A nanobody against a Flavobacterium heavy metal transporter

Let's begin with an arginine. It sits on a strand of our target, a heavy metal transporter from Flavobacterium, two positions from a glutamate, so an approaching binder meets opposite charges side by side.

Here is the target, possibly just one domain of the protein: MKNIILKTAMIITIIMMSNNLNAQIAKAEIRATGLTCSMCSNAINKQLKNLPEVQEVDTDLNTNTFIVTLKEGNTINPNVFKESVEKAGFFIGSLILTTNSENVLNDKSFVLIEDKKISTNEEVQIQILDKGYVTDKEFKKLAKKYKNIETYLSNAKDVFHIKVVN

And here is the starting nanobody: QVQLAETGGGLVQPGGARTLSCAASESIDSFYKMGWYRQAPGKPRELVAEIRSSGLTIYGDSLKGRFTISRDNAANTVNLQMNNLAPEDTALYYCNALLIDGDIATLYWGQGTQVTVSS

The two are predicted to dock like this:
């Protein structure tokens, strides 16, 4: 009797934790397009620094890339990065996220569109390939390549199609 | 086909110094970034340092102040100077390079070079 109650409580606790936990993102590397000068990058930097989940933003002006370090325990949705760049008047050319491999495997909002094995218990880098996270030119190529992936063409909110970078 | 080759590993005494070099088969200026990672037995691979063509450097949290990453365009290498080495720095050290082609990122890795700090 006592052991059954204890096992049930442990199972409920595990389920609650899993159901409420989104993938925790440690870093985001955002390459922006539509920039013509170094002063233009300040608008994106300001938008990103104003996000409550952001600890630090480093900028590489040679490539118009913003390296965003996120606070521990964050639950940021990747769409916030796209919104921040677009609010500043620009577009994402590439978005690379650093996260834990278990988060990618367990978070159903991430859809791997390539057959690549992910090792457990390690840090991984993933690239979001959805419309708005690559240039329109590249998206047209990817849409032809992945025409059989139903969710990829549907433009569903909060579903992110990814490849593993490593 | 990008190839990366690490050199400079080996055995070193505590408190010692060592420089690792990563030679690339293509110009180091063609990559968005290059970096050094390390993996100790039974631990996950972790960032040591990265450097971009702009000279922007980023270091792993536990490694600031002891390690310095730099570019040598004449030698076409990215180098890691490691000072005041301790047994906890014993690991397999990997070089990597990120190429973005048509908005698609590809990460290339070297085979690694072992650094062993004897106690």
């Amino acid at each position: 009797m006592k052991n059954i109650i204890l096992k049930t409580a442990m199972i409920i606790t595990i389920i609650m934790m899993s159901n409420n936990l989104n993938a925790q993102i440690a870093k985001a590397e955002i390459r922006a397009t539509g920039l013509t000068c170094s002063m233009c990058s300040n608008a994106i930097n300001k938008q990103l620094k104003n996000l409550p989940e952001v600890q630090e933003v480093d900028t590489d002006l040679n490539t118009n890339t913003f390296i965003v370090t996120l606070k521990e325990g964050n639950t940021i949705n990747p769409n916030v990065f796209k919104e921040s760049v677009e609010k500043a008047g620009f577009f994402i050319g590439s978005l690379i996220l650093t996260t834990n491999s278990e988060n990618v495997l367990n978070d159903k909002s991430f859809v791997l569109i390539e057959d690549k094995k992910i090792s457990t218990n390690e840090e991984v880098q993933i690239q979001i390939l959805d419309k708005g996270y690559v240039t329109d030119k590249e998206f047209k190529k990817l849409a032809k390549k992945y025409k059989n992936i139903e969710t990829y063409l549907s433009n569903a909110k909060d579903v992110f199609h990814i490849k593993v970078v490593n | 086909q990008v190839q990366l080759a690490e050199t400079g590993g080996g055995l070193v005494q505590p408190g010692g110094a060592r420089t690792l070099s990563c030679a690339a088969s293509e110009s180091i200026d063609s990559f968005y970034k290059m970096g050094w990672y390390r993996q100790a037995p039974g631990k996950p691979r972790e960032l040591v340092a990265e450097i971009r063509s702009s000279g922007l450097t980023i270091y792993g949290d536990s490694l600031k102040g002891r390690f310095t990453i730099s570019r040598d365009n004449a030698a076409n290498t990215v180098n890691l100077q490691m000072n005041n080495l301790a047994p906890e720095d014993t690991a397999l050290y990997y070089c990597n390079a990120l190429l973005i082609d048509g908005d698609i990122a590809t990460l290339y890795w070297g085979q690694g070079t072992q650094v062993t700090v004897s106690s």

We number each chain sequentially, with no antibody scheme. Every structure is computed, and each mutation's effect is inferred from those models, never measured.

That arginine is Arg31, and it starts out paired with Asp103 in the binder's CDR3 loop. Its neighbour Glu29 pairs with Lys33 in CDR1 and Arg52 in CDR2. We compare each design with the current lead, initially this starting sequence.

1. We open with S53R in CDR2, where the binder's serine hydrogen-bonds to the target's Asn62. Once S53R is in the sequence, predicted affinity is far lower. No reliable pose emerges, perhaps because arginine is too bulky for a spot this close to the target. We keep the serine.

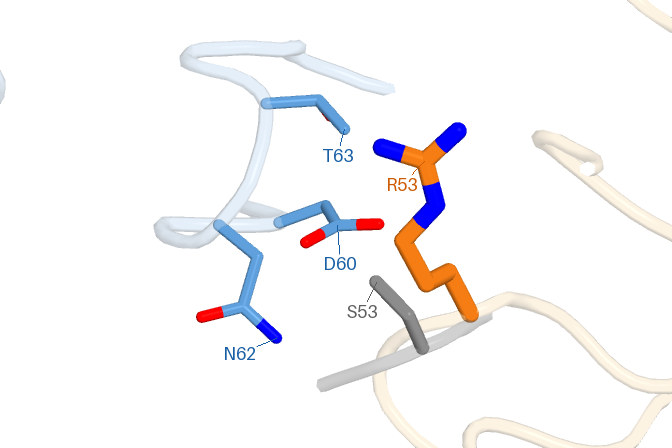
S53R near target Asp60, Asn62 and Thr63, with the old side chain gray, the new one orange and target residues blue. Each close-up shows one of several predicted models, with close polar atoms joined by dashes; some don't hold up in repeat predictions, and the text doesn't count them.

2. Next come Y32F, R52Y, S54K and I100L. The binder's Tyr32 rests on target Arg31 and Thr63, Arg52 pairs with Glu29, Ser54 hydrogen-bonds to Asp60, and Ile100 in CDR3 grazes Ser94. Here, modelled binding improves. Phe32 now meets the target's Thr65, Tyr52 hydrogen-bonds to Glu29 while lying against Ile67, Lys54 touches Asn62, and Leu100 reaches Arg31. The binder's Glu50 also gains a salt bridge to target Lys27. Better packing may be responsible, though no single mutation can claim it. All four enter the current lead.

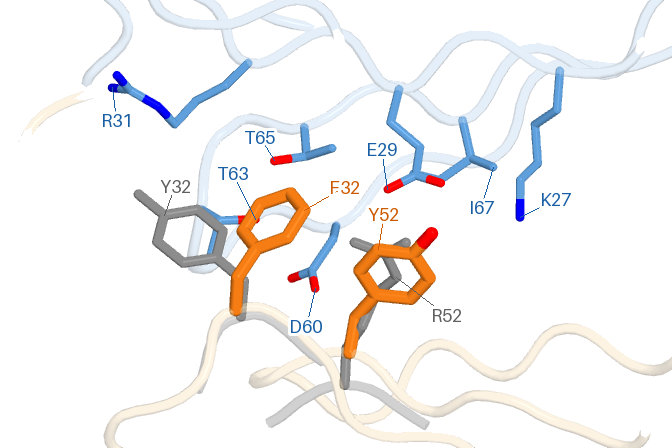
R52Y and Y32F, with target Lys27, Glu29, Arg31, Thr65 and Ile67 among the residues drawn.

3. Now take G55S, at a CDR2 glycine with no steady target contact. When you put it into the binder, expected affinity rises. The serine only brushes the target's Asp60, but binder Ser53 gains a hydrogen bond to that aspartate. Serine is less flexible than glycine, so it may steady the loop. We carry it forward.

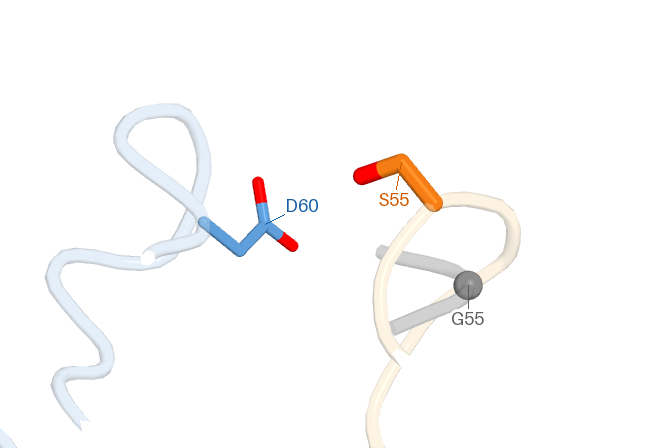
G55S beside target Asp60, with the old binder laid onto the new pose.

4. This design combines F32L, K54S, L100N and D103G. The binder's Phe32 covers target Glu29, Arg31 and Thr65, Lys54 has no steady partner, Leu100 touches Ser94, and Asp103 hydrogen-bonds to Thr135 while nestling against Gly93, Val134 and Glu138. The predicted outcome against the current lead is a loss. Leu32 touches only Thr63, and Gly103 keeps just a backbone bond to Gln127. New hydrogen bonds from Ser54 and Asn100 apparently cannot make up for that, and we drop the set.

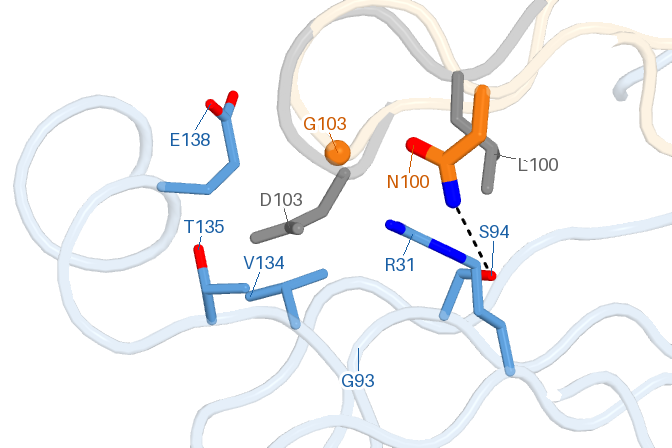
D103G and L100N, with target Arg31, Gly93, Ser94, Val134, Thr135 and Glu138.

5. Consider L100A alone, shortening the CDR3 leucine that lies against the target's Ser94. With this mutation, the modelled interaction is badly undermined, and the binder finds no dependable placement. Alanine probably leaves too little side chain to fill the space or support the loop. Leucine stays.

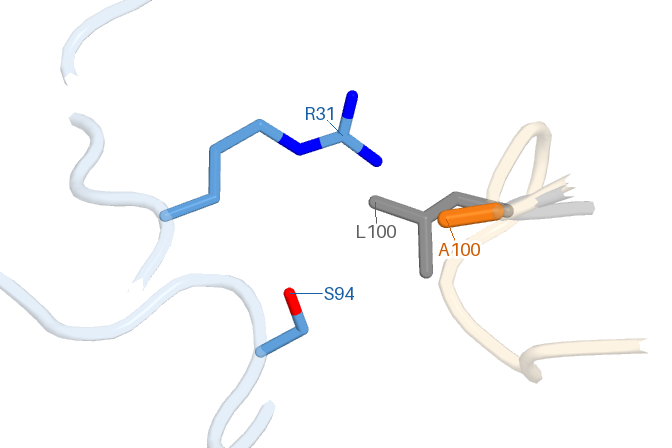
L100A next to target Arg31 and Ser94.

6. Here we have I58F, L100I, D101E and I104L. The binder's Ile58, in CDR2, contacts target Ile67. In CDR3, Leu100 meets Ser94, Asp101 skims Glu138, and Ile104 sits on the helix at Glu138 and Leu142. Predicted affinity for the target: about the same. Phe58 adds the target's Asp58, Ile100 only grazes Ser94, Glu101 has no steady contact, and Leu104 keeps both helix partners. These conservative swaps may each be tolerated, or they may cancel out. The current lead stands.

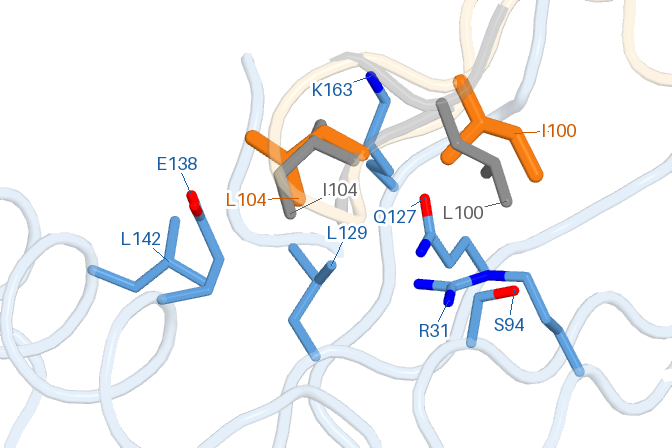
I104L and L100I, with target Arg31, Ser94, Glu138 and Leu142 among the residues drawn.

7. Now for F32L, S55G, D103G and L107N. The binder's Phe32 lies over the target's Arg31 strand, Ser55 brushes Asp60, Asp103 holds Thr135, and Leu107 in CDR3 leans on the terminal Val165 and Asn166. Once these are in, predicted affinity is much lower. Asn107 adds a bond to the backbone of Val165, but Leu32 retains only Thr65 and Gly103 loses Thr135. Repeating two truncations from design 4 while undoing G55S plausibly compounds the cost. We keep none of them.

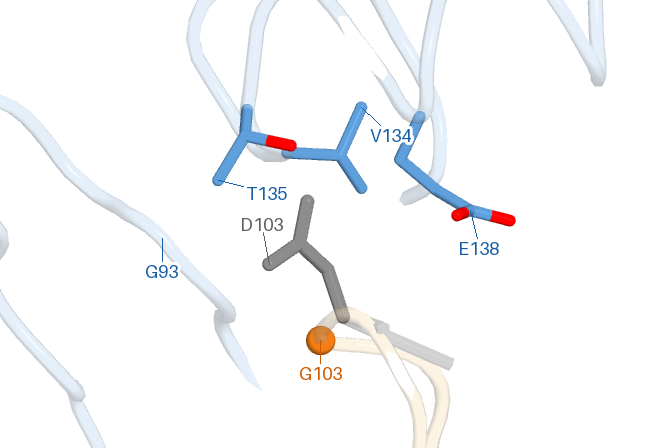
D103G, with target Gly93, Val134, Thr135 and Glu138.

8. We turn to F31L and I58F. The binder's Phe31, in CDR1, has no steady target contact, and its Ile58 touches target Ile67. With this pair, computed binding improves. Leu31 stays off the interface, while Phe58 spans the target's Asp58 and Ile67, and binder Tyr52 gains a hydrogen bond to target Lys27. The broader ring is a tempting explanation, but it also appears in design 6, which brings no gain, and neither mutation is tested alone. Both join the current lead.

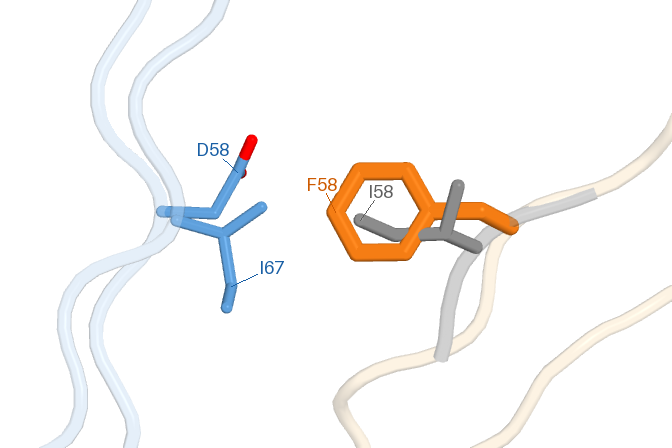
I58F beside target Asp58 and Ile67.

9. Take L100R and L107A. The binder's Leu100 now lies against target Arg31 and Ser94, and Leu107 against Val165 and Asn166. When you put both into the binder, expected affinity falls. Arg100 hydrogen-bonds to Ser94 but brings its positive charge close to Arg31, and Ala107 scarcely reaches Val165. Repulsion, lost packing or both could be at work. We keep the leucines.

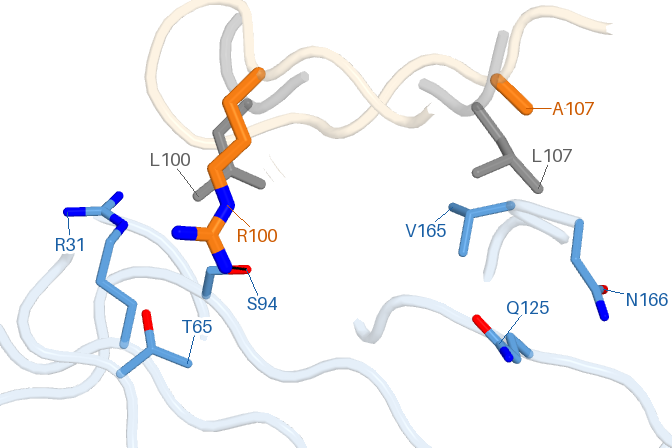
L100R and L107A, with target Arg31, Thr65, Ser94, Gln125, Val165 and Asn166.

10. Next are F32Y, F58I, L100I and D103G. The binder's Phe32 and Leu100 share target Arg31, Phe58 covers Asp58 and Ile67, and Asp103 grips Thr135. The predicted result, against the current lead, is a large loss, with no trustworthy pose. Three mutations restore starting residues and the fourth removes a well-connected side chain, so several supports probably go at once. We set it aside.

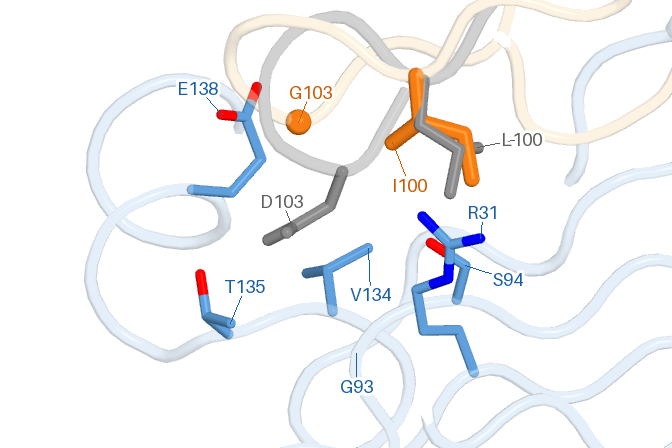
D103G and L100I laid onto the earlier pose, with target Arg31, Gly93, Ser94, Val134, Thr135 and Glu138.

11. This design pairs S53A with L107F. The binder's Ser53 lightly touches target Asp60, and Leu107 rests on Val165 and Asn166. With these two, the modelled interaction is weakened. Ala53 makes only glancing contacts. Phe107 reaches the target's Gln125, while binder Lys33 loses its hydrogen bond to that glutamine. The ring may crowd a polar contact, though the missing serine hydroxyl could matter too. Neither is kept.

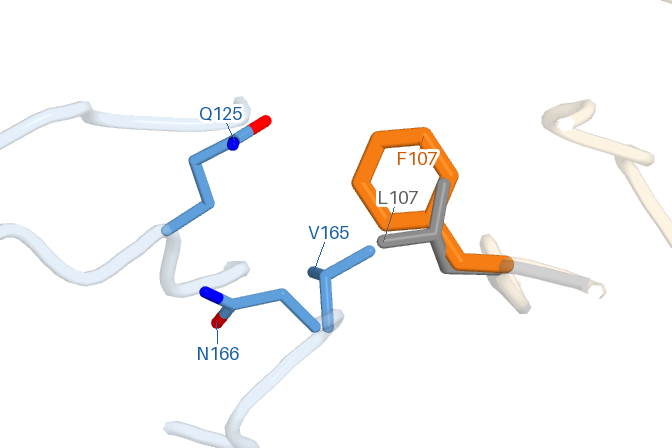
L107F, with target Gln125, Val165 and Asn166.

12. Now we try L100R with I104Q. The binder's Leu100 touches target Arg31 and Ser94, and Ile104 tucks against Glu138, Leu142 and Lys163. Predicted affinity for the target: far worse, with no convincing placement. Design 9 still finds a pose with Arg100, so suspicion falls on putting polar glutamine against Leu142, although that mutation is never isolated. The current lead stays.

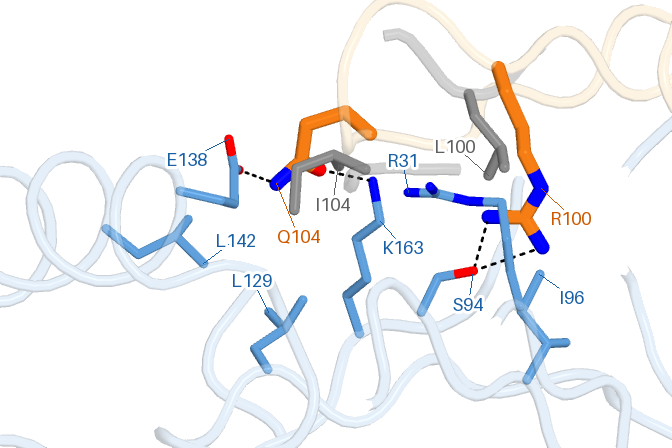
I104Q and L100R, with target Arg31, Ser94, Glu138, Leu142 and Lys163 among the residues drawn.

13. Here are F32W, L56N, I104V and L107I. The binder's Phe32 contacts target Glu29, Arg31 and Thr65, Leu56 in CDR2 lies over Asp58 and Asp60, Ile104 meets the helix, and Leu107 the chain's end. Once these are in, expected affinity is lower. Val104 and Ile107 keep their partners. Trp32 shifts to Thr63, Thr65 and Ile96, and Asn56 trades its packing for a bond to the backbone of Thr59. Those two rearrangements seem the likelier cost, and we discard the set.

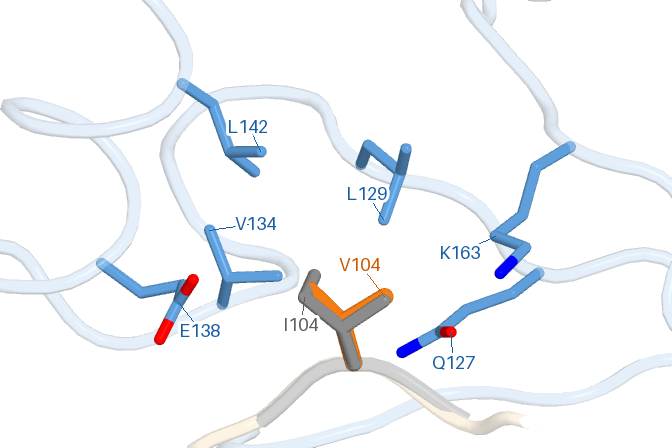
I104V, with target Gln127, Leu129, Val134, Glu138, Leu142 and Lys163.

14. Within CDR3, we make L98Q, L100Y, A105V and L107N. The binder's Leu98 and Ala105 both touch target Ile96, Leu100 meets Arg31 and Ser94, and Leu107 meets Val165. Here, modelled binding suffers heavily. Gln98 leaves Ile96 for a hydrogen bond to Gln125, Tyr100 and Asn107 add hydrogen bonds, and Val105 keeps alanine's contacts. The binder's Lys33 and Tyr52 each lose a hydrogen bond. Trading leucines for polar groups may hurt, but the contacts don't explain so large a drop. Nothing carries over.

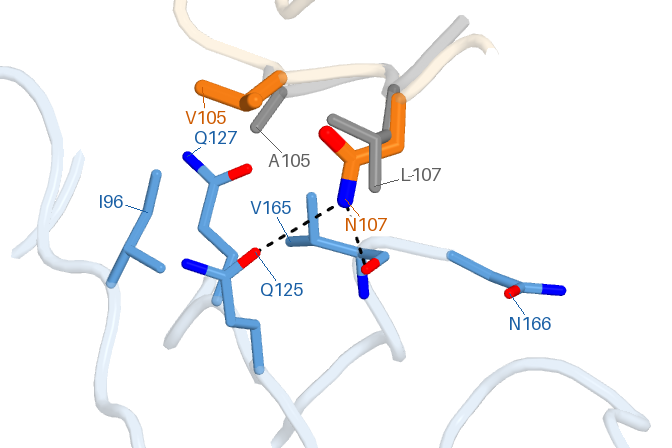
A105V and L107N, with target Ile96, Gln125, Gln127, Val165 and Asn166.

15. Consider L56G, L98Y, D103S and A105I. The binder's Leu56 covers target Asp58 and Asp60, Leu98 touches Ile96, Asp103 holds Thr135, and Ala105 bonds through its backbone to Gln127 and Lys163. When you put these in, predicted affinity falls sharply, and no reliable pose remains. Two side chains shrink and two grow, so gaps and crowding are both plausible. We reject the set.

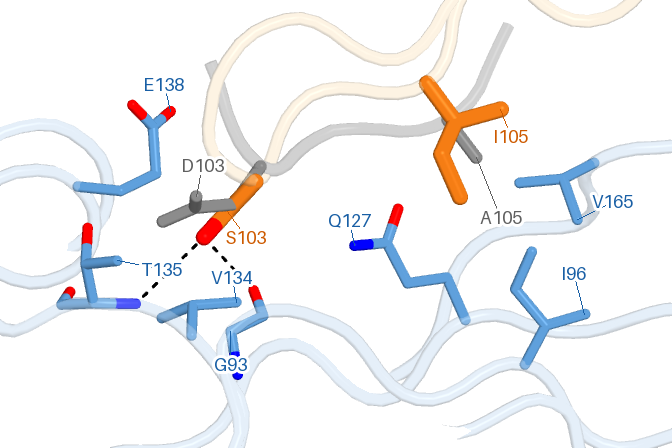
D103S and A105I, with target Ile96, Gln127, Thr135 and Val165 among the residues drawn.

Our best, then, is design 8, carrying F31L, Y32F, R52Y, S54K, G55S, I58F and I100L. Its modelled interface is confident, and it is predicted to bind far better than the start.

Here is its sequence: QVQLAETGGGLVQPGGARTLSCAASESIDSLFKMGWYRQAPGKPRELVAEIYSKSLTFYGDSLKGRFTISRDNAANTVNLQMNNLAPEDTALYYCNALLLDGDIATLYWGQGTQVTVSS

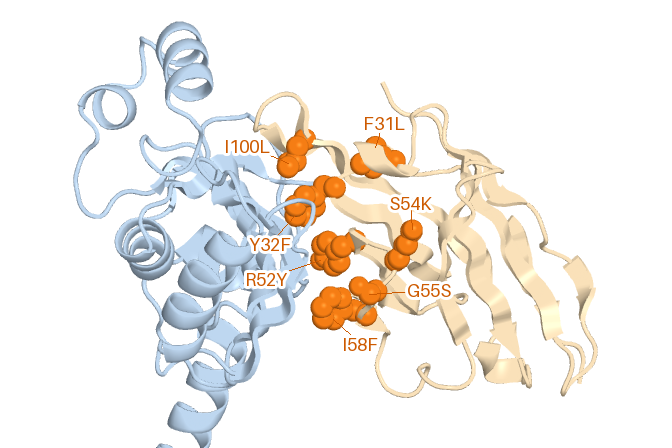
The final complex, target pale blue and binder pale orange, with side chains that differ from the start as orange spheres.

So what does this target want? Across its strands, the predictions favor aromatic binder residues: Phe32 over Arg31 and Thr65, Tyr52 bonding to Lys27 and Glu29, and Phe58 on Asp58 and Ile67. The binder's Lys33 and Glu50 complement the charges of target Glu29 and Lys27. In CDR2, they favor serines at 53 and 55 and a leucine at 56.

In CDR3, they favor Leu100 against the target's Arg31 and Ser94, Asp103 bonding to Thr135, and an aliphatic side chain at 104 against Leu142. The binder's small Ala105 supplies backbone bonds to target Gln127 and Lys163, and leucines at 98 and 107 cover Ile96 and Val165.

The clearest things to avoid, each tested alone, are arginine at binder position 53 and alanine at 100. Less certainly, since these come in groups, the predictions disfavor removing Asp103, placing positive charge beside the target's Arg31, and giving up hydrophobic packing for an extra hydrogen bond.